Client: What is the target?

Consultant: A YCII-related domain-containing protein from Xanthobacter, possibly just one domain of it. The site is mostly helical, with small and aromatic side chains bordered by charged ones.

Client: The target sequence is: MIFVVHRIDAPGKSAERTRLRAAHIDYLKAFEDRILAAGPYCDPETGEDRGSMFLIECDTLAQARAFAQDDPFTGAGIFSDLQVWEWTRRMGSLAFSPKG

The starting minibinder, 73 residues long, is: MSEAELQAMSAEELRAELRRLIAYFRRNADLPGKESFLRMFRRRAASDSLRDLRRGVRNILRLIARYGPEGLQ

How do they meet?

Consultant: Binder helix 3 lies across the target's A23, Y27, F31 and P72 and reaches D70. Helix 4 runs past the target's D26, A30, D33 and R34. All structures and outcomes here are computed, not measured.

Client: The first trial mutates the binder with P32S/R44E. What happens?

Consultant: Affinity is expected to drop sharply. Loop position 32 only grazes the target's R19, L20 and A23 with either residue. In helix 3, R44 hydrogen-bonds to the target's A30 backbone, whereas glutamate finds no steady partner. That loss or a looser loop could be responsible.

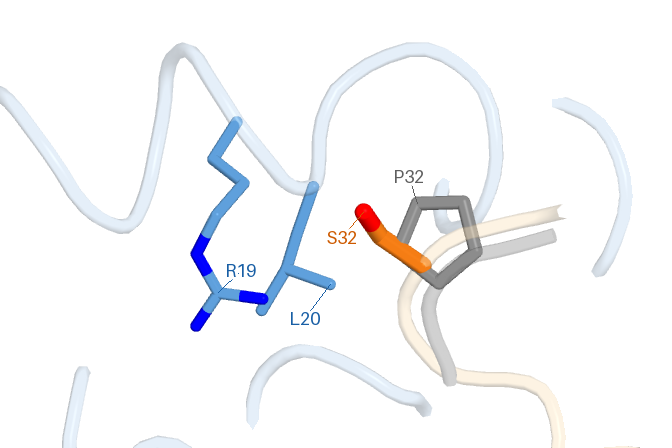
P32S near target R19 and L20, with the old side chain gray, the new one orange and target residues blue. Throughout, dashed lines are the polar contacts of just the one model drawn; only those that persist from model to model count as bonds in the text.

Client: And N59K, in helix 4?

Consultant: It is expected to reduce affinity. Asparagine rests on the target's A30 and hydrogen-bonds to its backbone. Lysine still touches A30 but moves its hydrogen bond to target D26, adding a salt bridge. An extra charge pair apparently cannot replace asparagine's fit.

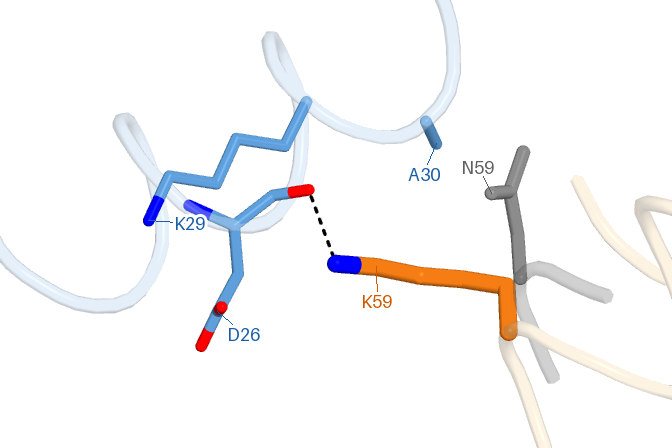
N59K with target D26, K29 and A30.

Client: What about S36K/N59F?

Consultant: A large loss of affinity is expected. S36, in helix 3, touches the target's P72 and hydrogen-bonds to its D70 backbone, while N59 sits against A30. Both replacements are bulkier and may crowd the interface, but the variant cannot be placed reliably.

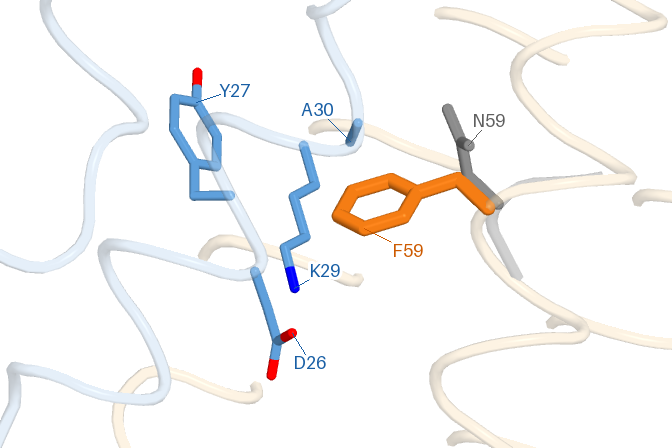
N59F overlaid on the earlier pose, with target D26, Y27, K29 and A30.

Client: F37L, in helix 3?

Consultant: This is expected to enhance affinity, and it becomes the parent sequence. Phenylalanine spans the target's A23, D26, Y27 and P72; leucine keeps just A23 and Y27. Meanwhile binder P32 settles against target R19, and binder M40 and R44 against A30. The smaller hydrophobic residue may let its neighbors sit closer.

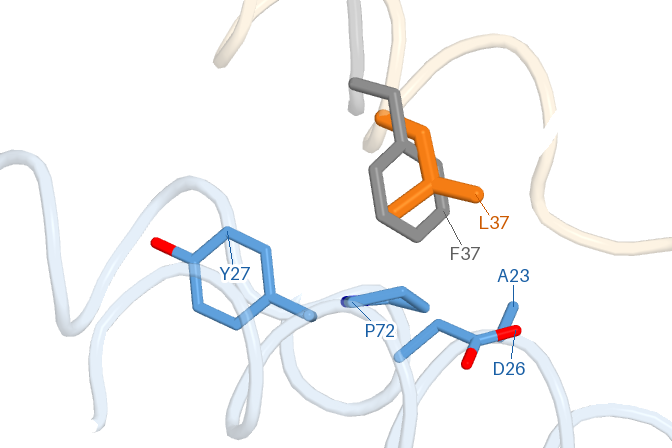
F37L with target A23, D26, Y27 and P72.

Client: What does R44M/R66K do?

Consultant: The pair is expected to enhance affinity, so both join the parent sequence. Position 44 trades its contacts with target A30 for packing against F31, a natural partner for methionine. In helix 4, K66 keeps the salt bridge to target D26 without arginine's closeness to the positive K29. Binder R55 also gains contact with A30 and F31. Either mutation could supply the benefit.

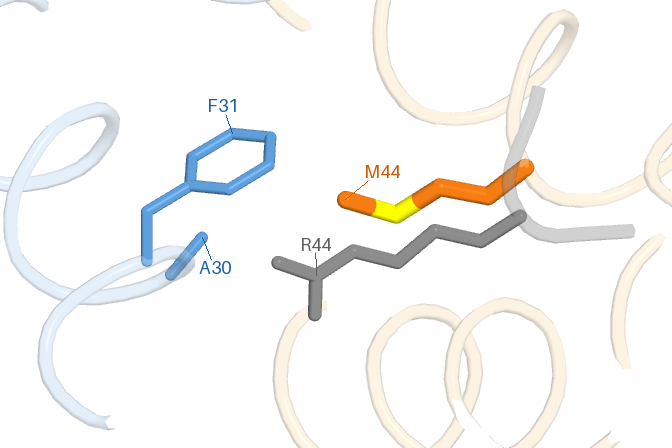
R44M with target A30 and F31.

Client: L37K/L63R?

Consultant: Expect much lower affinity. L37 covers the target's A23 and Y27, and L63, in helix 4, leans on D26. No dependable pose emerges, though burying charges where leucines sat is a plausible cost.

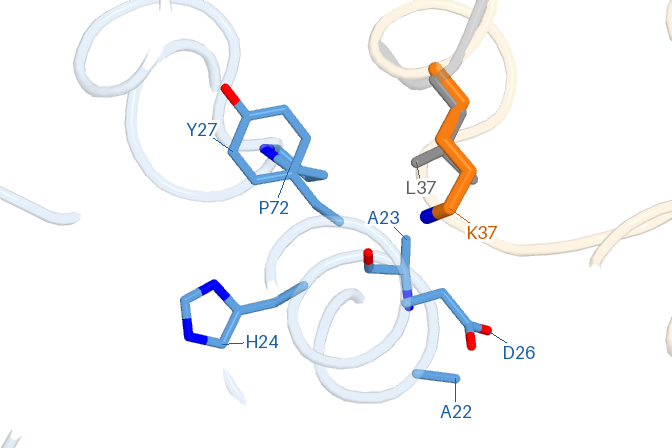
L37K overlaid on the earlier pose, with target A22, A23, H24, D26, Y27 and P72.

Client: How about R55M/N59W, both in helix 4?

Consultant: They are expected to reduce affinity greatly. R55 contacts the target's A30, F31 and R34 and pairs with D33; methionine retains only A30. Tryptophan spreads from A30 onto target K29, and binder R62 loses its hold on D26 and K29, perhaps displaced by the ring.

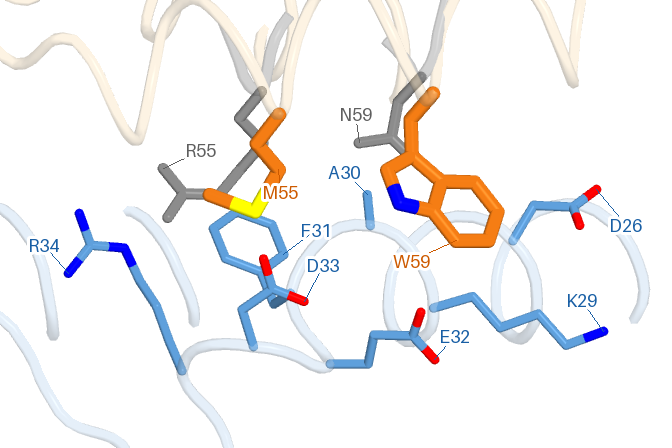
R55M/N59W with target D26, A30, D33 and their neighbors.

Client: And R62A alone?

Consultant: Lower affinity is expected. This helix 4 arginine forms a salt bridge and a backbone hydrogen bond with target D26 and lies against K29. Alanine reaches neither, and more distant contacts fade too, suggesting that R62 steadies the wider interface.

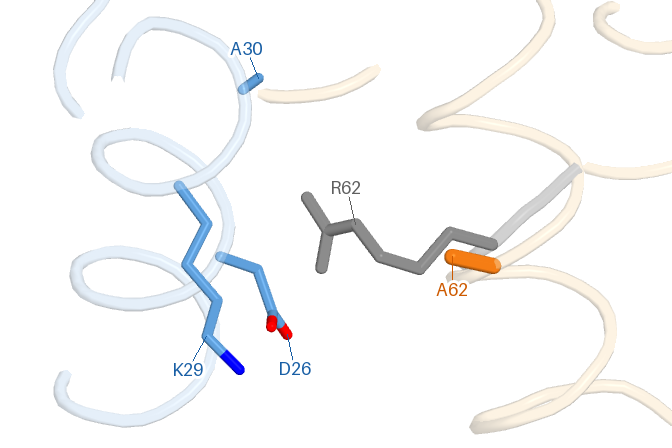
R62A with target D26, K29 and A30.

Client: R39V/M44Q, in helix 3?

Consultant: Predicted affinity falls steeply. Valine cannot replace R39's salt bridge to target D70, and polar glutamine only brushes the F31 ring that methionine rests on. Both losses may contribute.

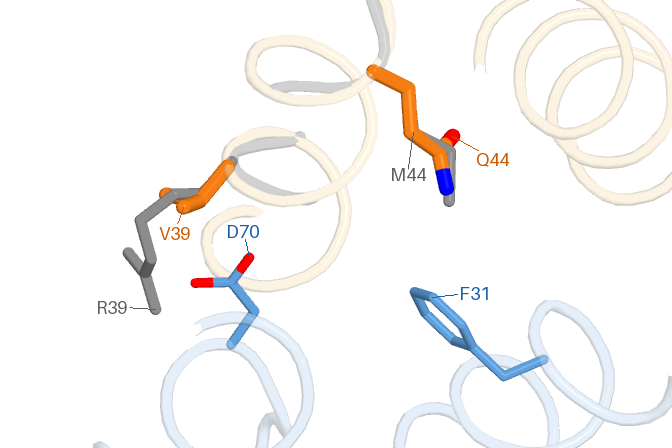
R39V/M44Q with target F31 and D70.

Client: What of L31M?

Consultant: Affinity is expected to stay about the same, and the parent sequence stands. Either hydrophobic side chain reaches from this binder loop to the target's A23.

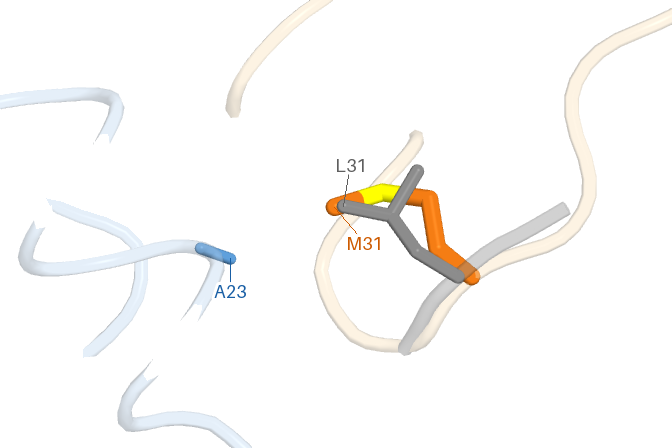
L31M with target A23.

Client: N28E/L72F?

Consultant: No real change in affinity is expected, so neither is kept. Binder positions 28, in helix 2, and 72, in a loop, make no lasting target contact before or after.

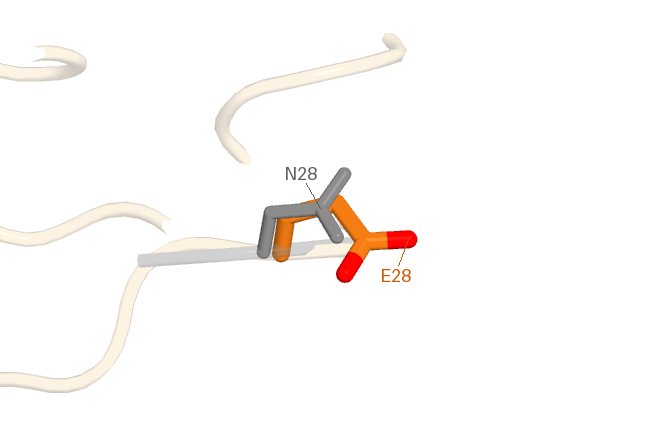
N28E, with no target residue close enough to be drawn.

Client: And R43K/D52E?

Consultant: These are expected to reduce affinity. In helix 3, position 43 keeps its salt bridge to target D70, but its packing shifts from target A66 to D70. In helix 4, position 52 still pairs with target R34. With both charges preserved, side-chain shape and reach may be what matters.

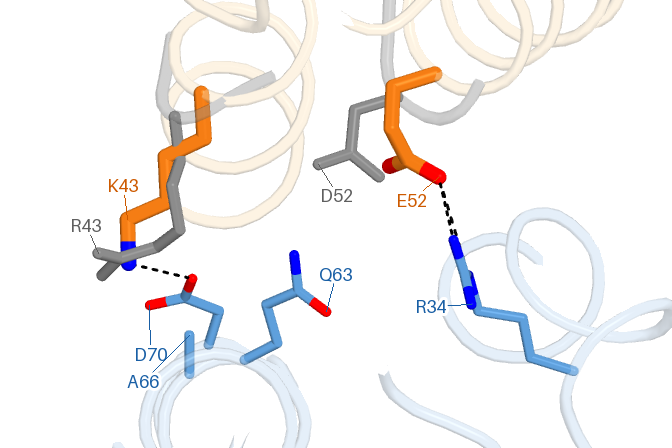
R43K/D52E with target R34, Q63, A66 and D70.

Client: What does N59A give?

Consultant: A large reduction in expected affinity. Alanine still touches target A30, and the only contact lost is binder R62's with K29. That hardly explains so big an effect, but it suggests that being small is not enough here.

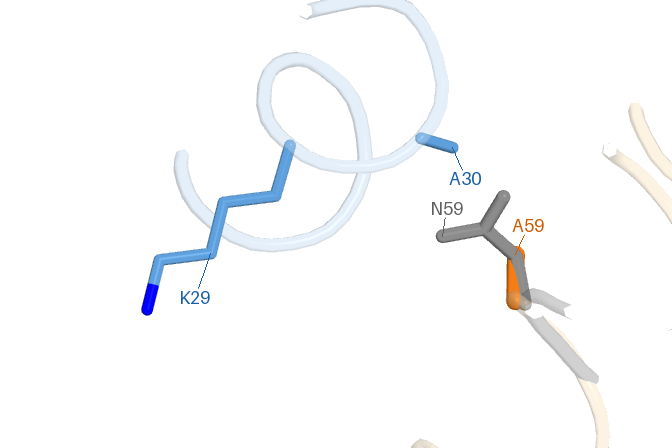
N59A with target K29 and A30.

Client: M44T/Y67W?

Consultant: Affinity is expected to decline. Threonine loses methionine's contact with target F31, and binder R55 comes away from A30 and F31. In helix 4, tryptophan keeps tyrosine's hydrogen bond to target D26 but packs against A22 instead. The uncovered F31 is a plausible cause, though it is not isolated.

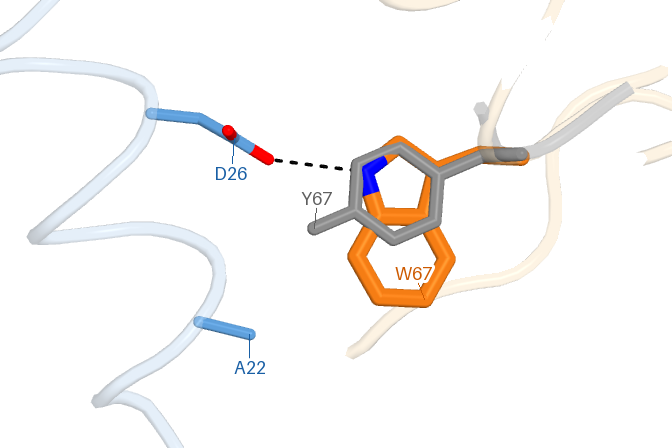
Y67W with target A22 and D26.

Client: What about N59Y/R62A?

Consultant: Together they are expected to reduce affinity severely. A ring replaces the asparagine at target A30, and the arginine that holds D26 is removed. R62A is already unfavorable alone, and this variant has no trustworthy pose to inspect.

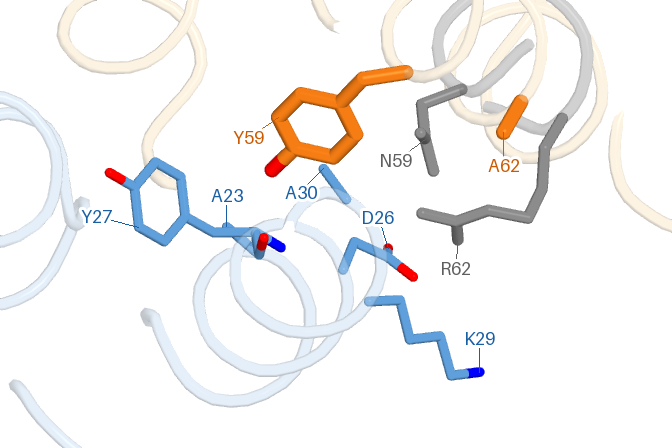
N59Y/R62A with target A23, D26, Y27, K29 and A30.

Client: L37I/N59L?

Consultant: Far weaker binding is predicted, with no reliable placement on the target. Isoleucine branches nearer the backbone, which could alter the fit on target A23 and Y27. Leucine is near asparagine's size but lacks its polar amide beside A30. Their effects cannot be separated.

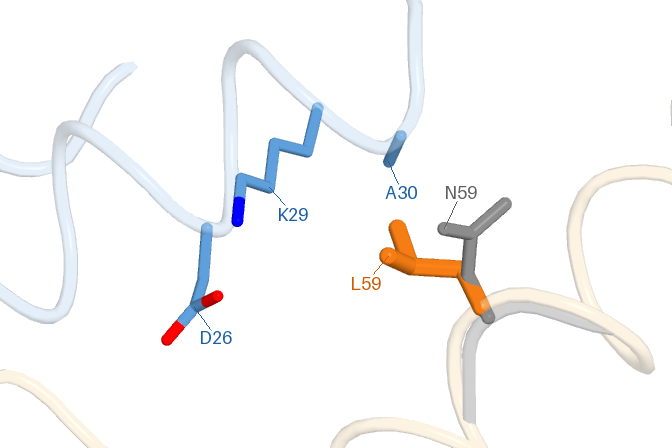
N59L overlaid on the earlier pose, with target D26, K29 and A30.

Client: And L37F/K66E?

Consultant: This pair is expected to reduce affinity. Phenylalanine regains the target's D26 and P72, but binder L31 and P32 lift off A23 and R19, consistent with the earlier preference for leucine. Glutamate also gives up K66's salt bridge to D26.

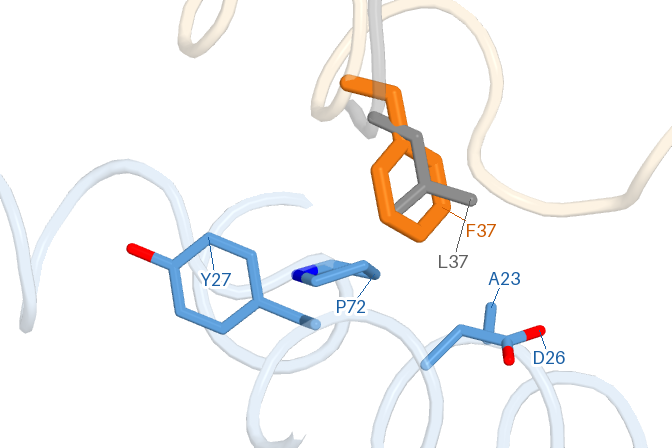
L37F with target A23, D26, Y27 and P72.

Client: What happens with A29V/R55S?

Consultant: Enhanced affinity is expected, and both enter the parent sequence. Binder loop position 29 has no steady target contact either way. S55 keeps the hydrogen bond to the target's A30 backbone, shedding arginine's packing, its D33 salt bridge and its closeness to the positive R34. Binder R51 gains a hydrogen bond to the D33 backbone and a salt bridge to E57. Less repulsion and more room may help, though valine could contribute indirectly.

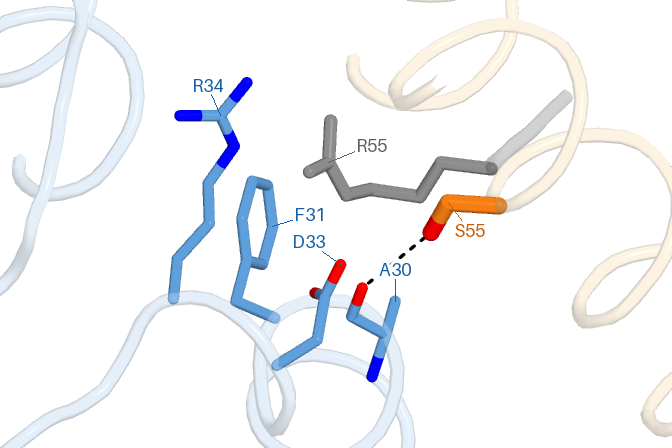
R55S with target A30, F31, D33 and R34.

Client: R62Y/Y67N?

Consultant: Expected affinity is much lower. Tyrosine at 62 only skims the target's D26 and K29, and asparagine at 67 loses the hydrogen bond to D26. Both remove partners from the same aspartate, which probably explains the drop.

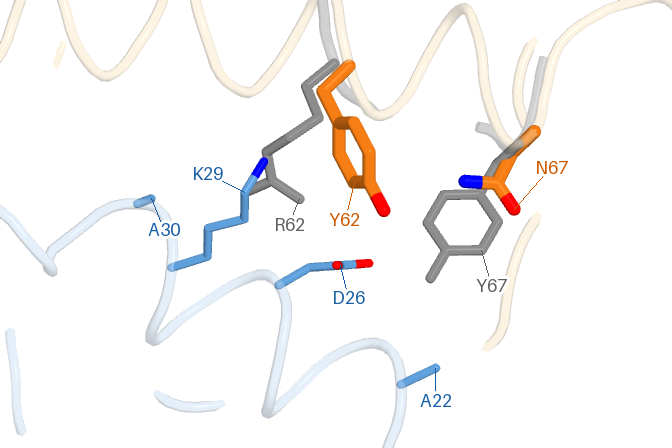
R62Y/Y67N with target A22, D26, K29 and A30.

Client: Which design is best overall?

Consultant: The one carrying A29V/F37L/R44M/R55S/R66K, which has a confidently modeled interface and is expected to bind far more strongly than the start.

Its sequence is: MSEAELQAMSAEELRAELRRLIAYFRRNVDLPGKESLLRMFRRMAASDSLRDLRSGVRNILRLIAKYGPEGLQ

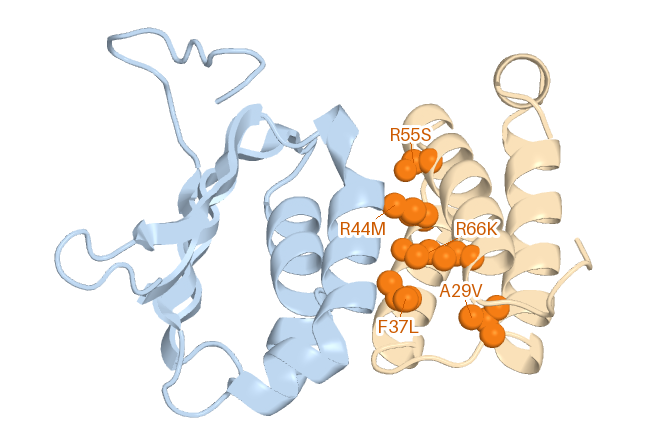
The final complex, with the target pale blue, the binder pale orange and side chains that differ from the start as orange spheres.

Client: So what does this target want from a binder?

Consultant: The predictions favor a hydrophobic center, with leucine at binder position 37 against target A23 and Y27, and methionines at 40 and 44 against F31. Around it, they favor positive side chains facing the target's aspartates: R39 and R43 at D70, and R62 and K66 at D26, supported by Y67's hydrogen bond. Binder R51 pairs with target D33 and E57, and binder D52 with R34.

Beside target A30, the best design has serine at 55 and asparagine at 59. Every variant replacing N59 fares worse, whether the substitute is small, charged or bulky. The predictions also argue against a charge or phenylalanine at 37, polar replacements for M44, and removing the partners of D26 or D70. More contacts alone do not mean higher predicted affinity.